Fitting a helical minibinder to ribosomal protein uS8

The chemical problem at this site was to cover a largely hydrophobic surface, formed by helices and strands, while accommodating the charged side chains around it. The target was small ribosomal subunit protein uS8 from the Parcubacteria group, and the binder was a three-helix protein of 63 residues. All structures and binding outcomes described here were predicted, and none was measured.

Target sequence: MTDPIADMLTRIKNAYAVKKETVSVPYSKFKYALAQVLGKEGFVMEVERKGRGVKRTIAIKLNYVEGEPAVTNFKRISKPGQRTYSGYSEISKHRRGRGMAILSTPQGLLTDKEARKNKIGGEILCEIW

Starting binder: GPDEESERIMMALLLMAAIAVVNEDPGNERLRELLAELWQLFRDGDARSFDRVISEFSDEYDQ

Co-folded model of the target and the binder:
Amino acid sequence: MTDPIADMLTRIKNAYAVKKETVSVPYSKFKYALAQVLGKEGFVMEVERKGRGVKRTIAIKLNYVEGEPAVTNFKRISKPGQRTYSGYSEISKHRRGRGMAILSTPQGLLTDKEARKNKIGGEILCEIW
Amino acid sequence: GPDEESERIMMALLLMAAIAVVNEDPGNERLRELLAELWQLFRDGDARSFDRVISEFSDEYDQ
Repeated sequence: MTDPIADMLTRIKNAYAVKKETVSVPYSKFKYALAQVLGKEGFVMEVERKGRGVKRTIAIKLNYVEGEPAVTNFKRISKPGQRTYSGYSEISKHRRGRGMAILSTPQGLLTDKEARKNKIGGEILCEIW
Repeated sequence: GPDEESERIMMALLLMAAIAVVNEDPGNERLRELLAELWQLFRDGDARSFDRVISEFSDEYDQ
């Protein structure tokens, strides 16, 4: 059963497929948090809240690199029998500085940027670029 | 297939958003419990359960 949050990501994916410049989705607090993560990580260009009350929307400007969508790949790095550990200073080498990774650390689940900020290494669970 | 990879990407992005939310409000025990559940479901590849729990996370956060 697909919820409205997954619908937002599907709309973004479909907009990229037809090379739209922007996409607009109904506002919710969590959708806005998700959009901000996408913007911070470069998966979209700009994120703005627009309107007031129940008619609020999130306007999202898509990010193209040399005519291609910024988000192209997912890779699961760690799995049973093939675990990958990385020190915090070496995390970005997996992606040439693009995209993001999720790490399992002694302090819990962290993004690669948070792991670097906190100077904590961990098991790289997946990468998105 | 492409749909399965797309689904995994969407689950990963949702998980990243949940992590960011919890990091900004670390005192909310319910959100931390839901994040732990989301992580386990992501590792298991249980997309249906993940969708249910992400909706629960969103409802809790949107209150």

The first variant combined E5D, L14I and S55N. In binder helix 1, E5 had rested on target F74 and L14 on target I5 and L9; in helix 3, S55 had hydrogen-bonded to target D3. The combination was predicted to be advantageous and was carried forward. D5 kept its contact, N55 only grazed the target, and I14 additionally reached target F30. Branching may have suited this hydrophobic patch, although no edit was isolated.

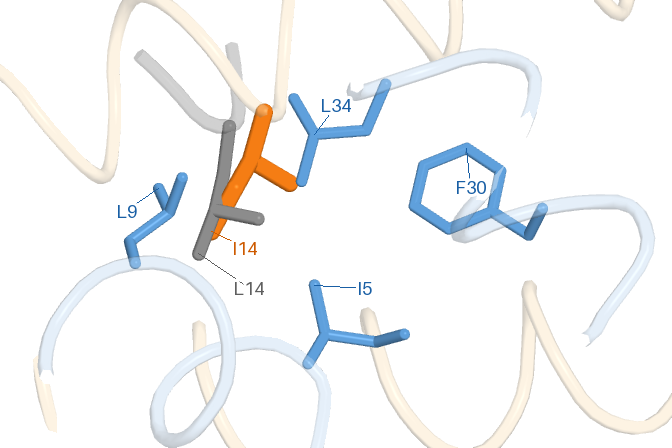
L14I beside target I5, L9, F30 and L34, with the old side chain gray, the new one orange and target residues blue. Only one of the repeated predictions is pictured each time, with dashes for its possible hydrogen bonds; the discussion ignores those that don't recur across predictions.

S6V, R8M and M10W altered helix 1, where S6 had hydrogen-bonded to target K13, R8 had touched target F74 near R76, and M10 had met target L9. The edits were predicted to be harmless, but were not retained. W10 spread across target L9, I12, K13 and L38, while V6 and M8 made no lasting contact, so gains may have offset losses.

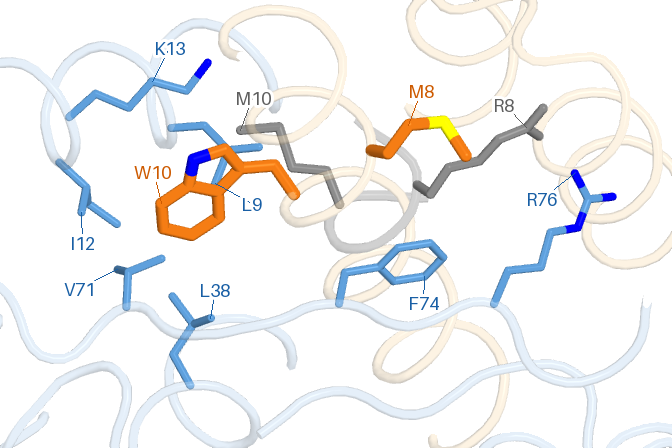
M10W and R8M among target L9, I12, K13, L38, F74 and R76.

S6T and I19Q replaced the serine bonded to target K13 and an isoleucine lying against target L109. This pair came out ahead in the prediction and was kept. T6 packed against K13, while Q19 touched target G108 and hydrogen-bonded to the L109 backbone. The amide plausibly satisfied a polar group that isoleucine could not, though T6 may also have contributed.

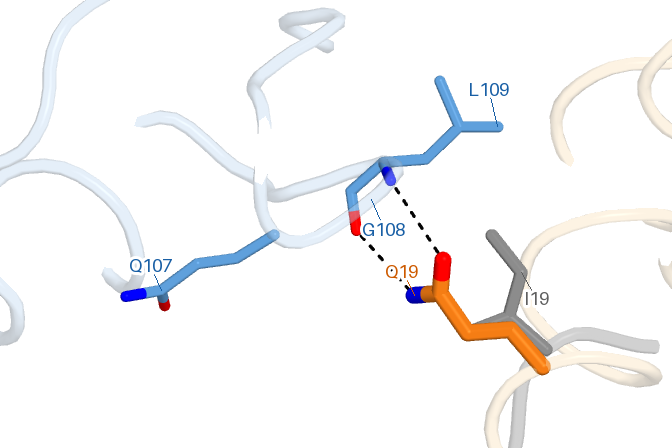
I19Q beside target Q107, G108 and L109.

N55D, Y61F and D62A modified helix 3. N55 by now bonded to the backbone of target I5, Y61 lay on target K29 and F30, and D62 bonded to the K29 backbone. The edits were predicted to weaken binding. D55 and F61 preserved their contacts, but A62 lost its hydrogen bond, a possible cause alongside the new negative charge near target D3.

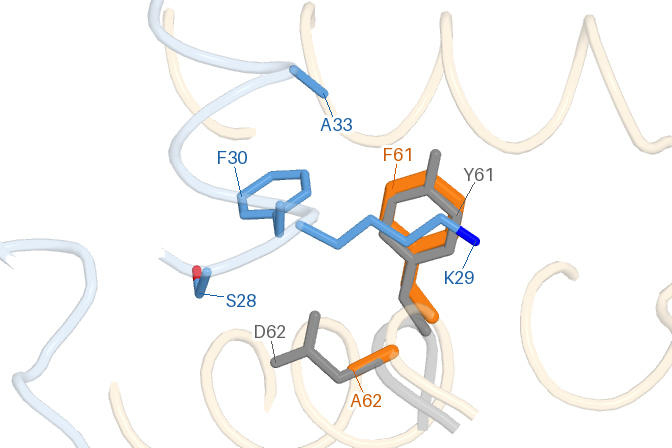
Y61F and D62A near target S28, K29, F30 and A33.

T6S and I14L restored two starting residues, replacing a threonine on target K13 and an isoleucine on target I5, L9 and F30. The variant scored below the best design so far. S6 made no stable contact, and L14 exchanged F30 for target L34. This suggested that at least one of the two β-branched residues had been useful.

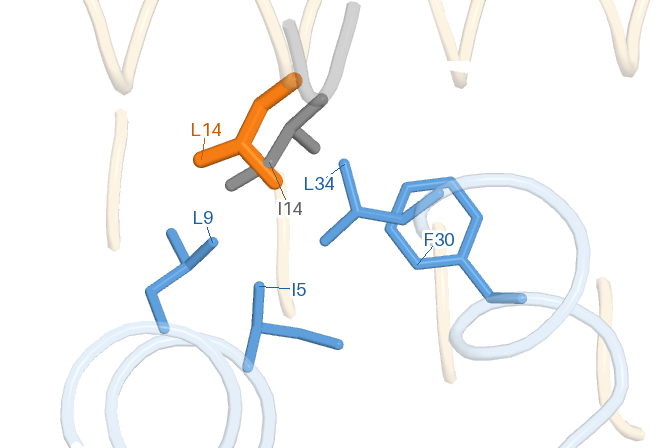
I14L against target I5, L9, F30 and L34.

A17Y enlarged an alanine facing target F30 and L34, and N55L removed the amide bonded to the target I5 backbone. Together they were predicted to be severely damaging. No reliable binding pose emerged. Tyrosine probably overfilled a close-packed position, although the loss of asparagine could not be excluded.

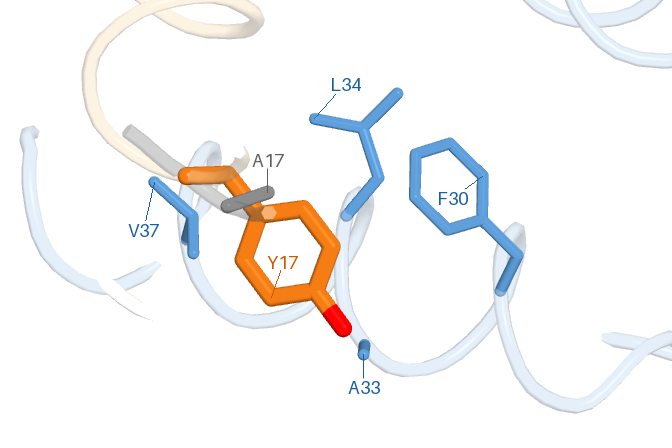
A17Y with target F30, A33, L34 and V37.

I9A shortened a side chain lying on target F74, C126 and I128, while F42Y added a hydroxyl to a helix 2 ring touching target L125. The pair was predicted to be helpful and entered the best design so far. Both residues kept their partners, and binder E4 gained a salt bridge to target R76. Alanine may have let helix 1 settle closer to the strands, but its effect was not separated from the tyrosine's.

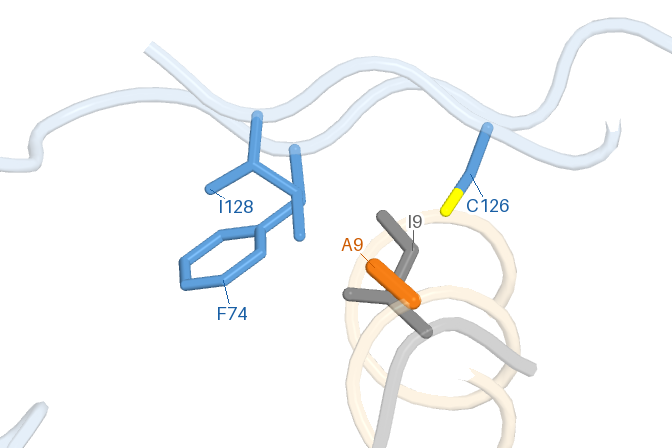
I9A facing target F74, C126 and I128.

R8M and W39R replaced an arginine beside the like-charged target R76 and a helix 2 tryptophan covering target S104, L109 and L125. Both together were predicted to be tolerated, and the design stayed as it was. M8 still touched R76, while R39 hydrogen-bonded to target S104 and the T105 backbone. Polar bonds perhaps compensated for the lost aromatic packing.

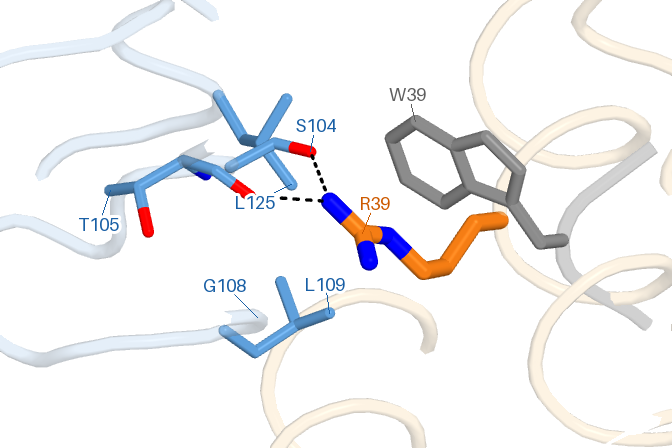
W39R among target S104, T105, G108, L109 and L125.

Another variant joined R8L, A18L and D51E, at positions that had respectively touched target R76, packed against target F30 and brushed target A6. It scored level with the best design so far and was set aside. Each new residue kept the same partner. Removing the positive charge beside R76 again brought no net gain, suggesting that the repulsion was mild.

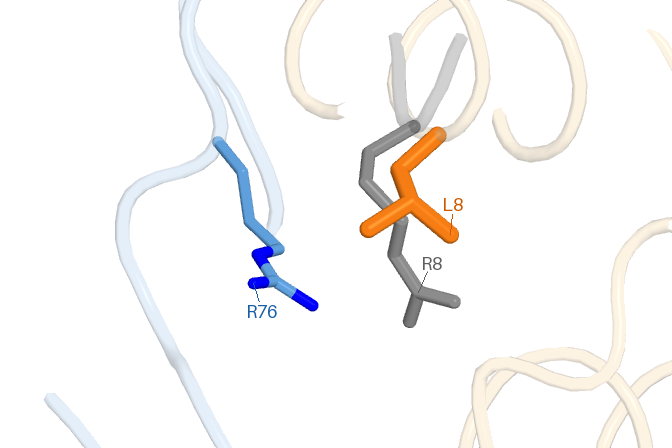
R8L next to target R76.

E4D, A9S and L15F changed the glutamate paired with target R76, the alanine on target F74, C126 and I128, and a leucine on target L109. The set was predicted to be harmless, without displacing the best design so far. All these contacts survived, probably because D4 retained the charge, S9 stayed small and F15 remained hydrophobic.

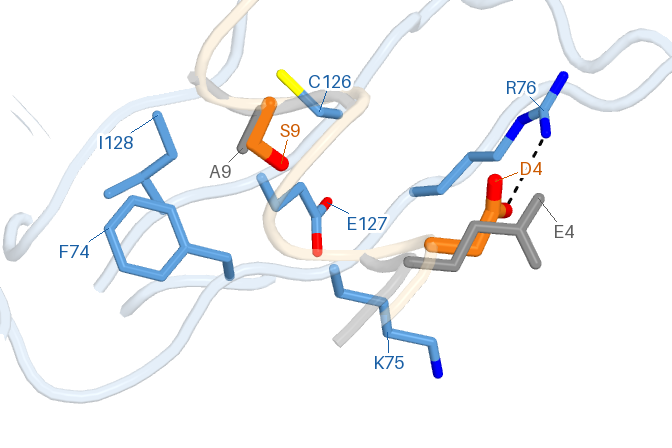
A9S and E4D near target F74, R76, C126 and I128.

R8K and Y42W substituted the residues resting on target R76 and L125, respectively. This variant came out behind in the prediction. Both contacts persisted, but binder E4 and D5 lost their hold on R76. The larger ring or the lysine may have disturbed this edge of the interface.

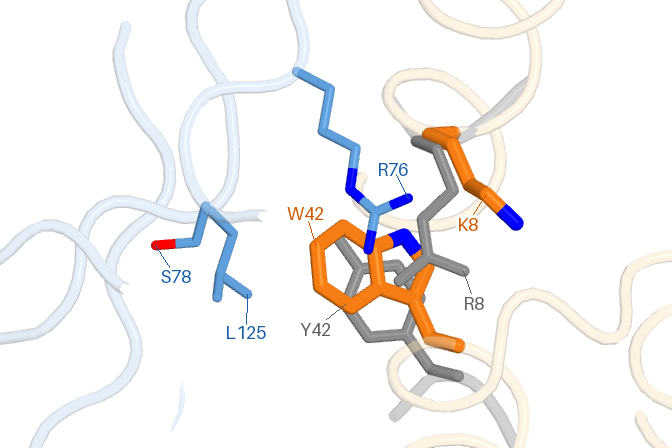
Y42W and R8K with target R76, S78 and L125.

Y42F removed the hydroxyl from the ring on target L125, and S58I enlarged a helix 3 serine against target I5 and F30. The pair was predicted to be strongly harmful. Both residues kept their partners, yet helix 1 lost contacts with target R76 and K13. Since F42 had been present in earlier designs, crowding by I58 seemed the likelier cause.

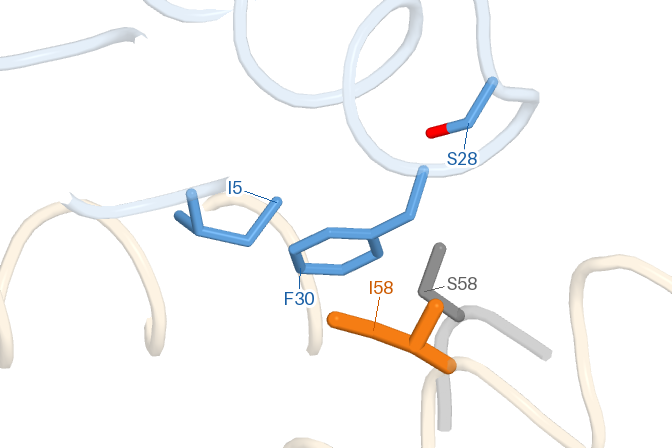
S58I beside target I5, S28 and F30.

E4F and A9M replaced the acid paired with target R76 and the alanine facing target F74, C126 and I128. The variant scored far below the best design so far, with no dependable pose. Phenylalanine could not form the salt bridge, and methionine may have been too long for a position that had accepted alanine, serine and isoleucine.

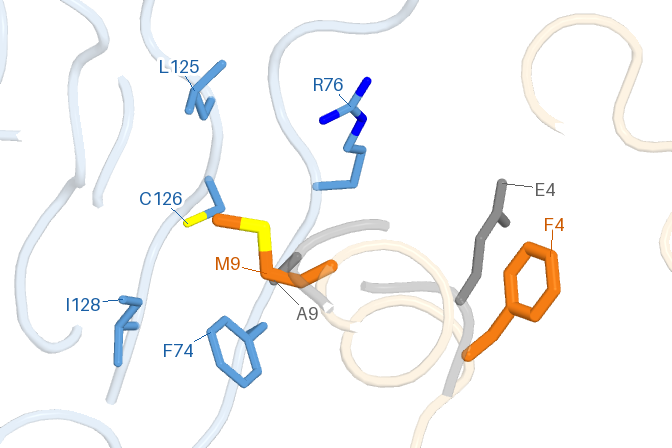
A9M and E4F near target F74, R76, C126 and I128.

L13A trimmed a leucine nestled among target L38, F43, I102 and I128, while A18L enlarged the alanine on target F30. These edits were predicted to weaken binding greatly, and the binder could not be placed with confidence. A18L had been tolerated in another combination, so an emptied hydrophobic pocket at binder position 13 was the more probable explanation.

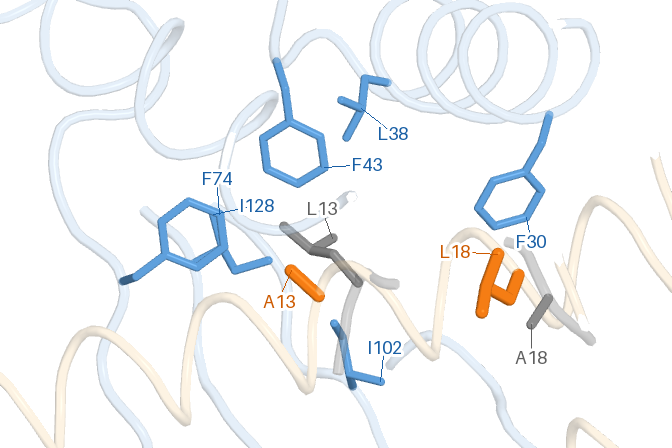
L13A and A18L with target F30, L38, F43, I102 and I128.

I14Q and L15V altered the residues touching target I5, L9 and F30, and target L109, respectively. They were predicted to be tolerated but were not adopted. Q14 kept I5 and L9 while losing F30, and V15 stayed on L109. The F30 contact from position 14 therefore appeared dispensable.

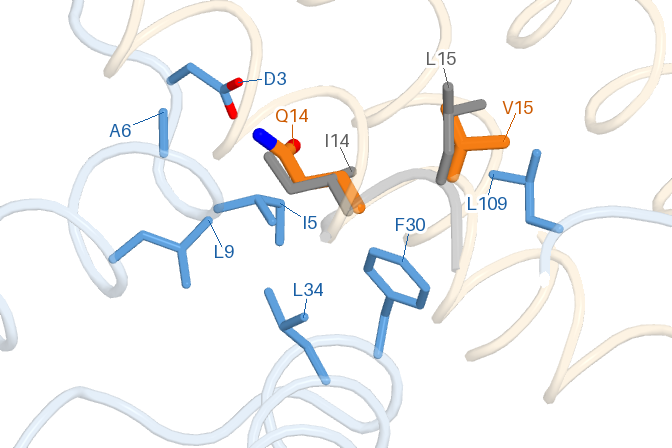
I14Q and L15V near target I5, L9, F30 and L109.

R8I replaced the arginine beside target R76, and D51P replaced a helix 3 aspartate that scarcely reached target A6. The variant came out far behind in the prediction and yielded no credible pose. The earlier contacts did little to explain this. Proline may have disrupted the helix, although isoleucine at position 8 was not tested alone.

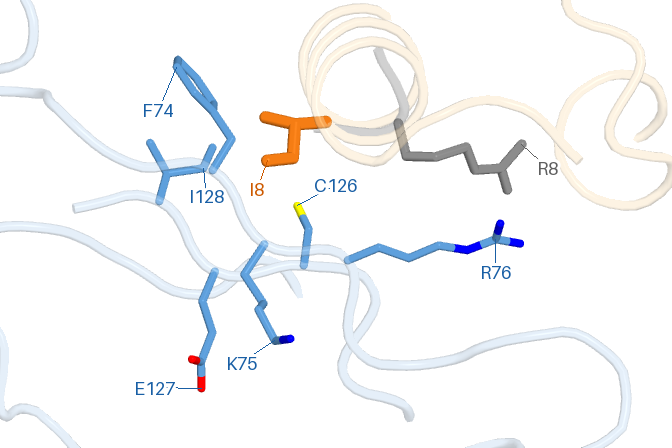
R8I, overlaid on the earlier design's pose, near target F74, K75 and R76.

The best design overall was thus the seventh variant, carrying E5D, S6T, I9A, L14I, I19Q, F42Y and S55N. It scored far above the starting binder, and its interface was predicted with confidence.

Final binder: GPDEDTERAMMALILMAAQAVVNEDPGNERLRELLAELWQLYRDGDARSFDRVINEFSDEYDQ

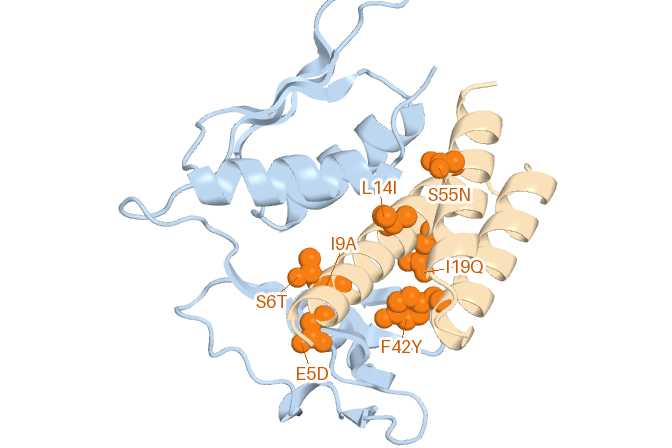
The final complex, with the target pale blue, the binder pale orange and side chains differing from the start shown as orange spheres.

The predictions favored a binder whose first helix carried most of the interface, with leucine at position 13 filling the pocket of target L38, F43, I102 and I128, and small residues at 9 and 17. Binder I14, V21, I54, F57 and Y61 surrounded target F30, while M16, W39 and Y42 covered the surface around target L109 and L125. At the margins, the favored design had threonine at 6, an acid at 4 for target R76, and polar side chains at 19, 55 and 62 able to bond to the target backbone. Positions 8, 10, 14, 15, 18 and 39 accepted some substitutions. Although the evidence came from combined edits, the predictions argued against shrinking L13, adding bulk at 9, 17 or 58, placing tryptophan at 42, removing the acids at 4 and 62, or introducing proline into helix 3.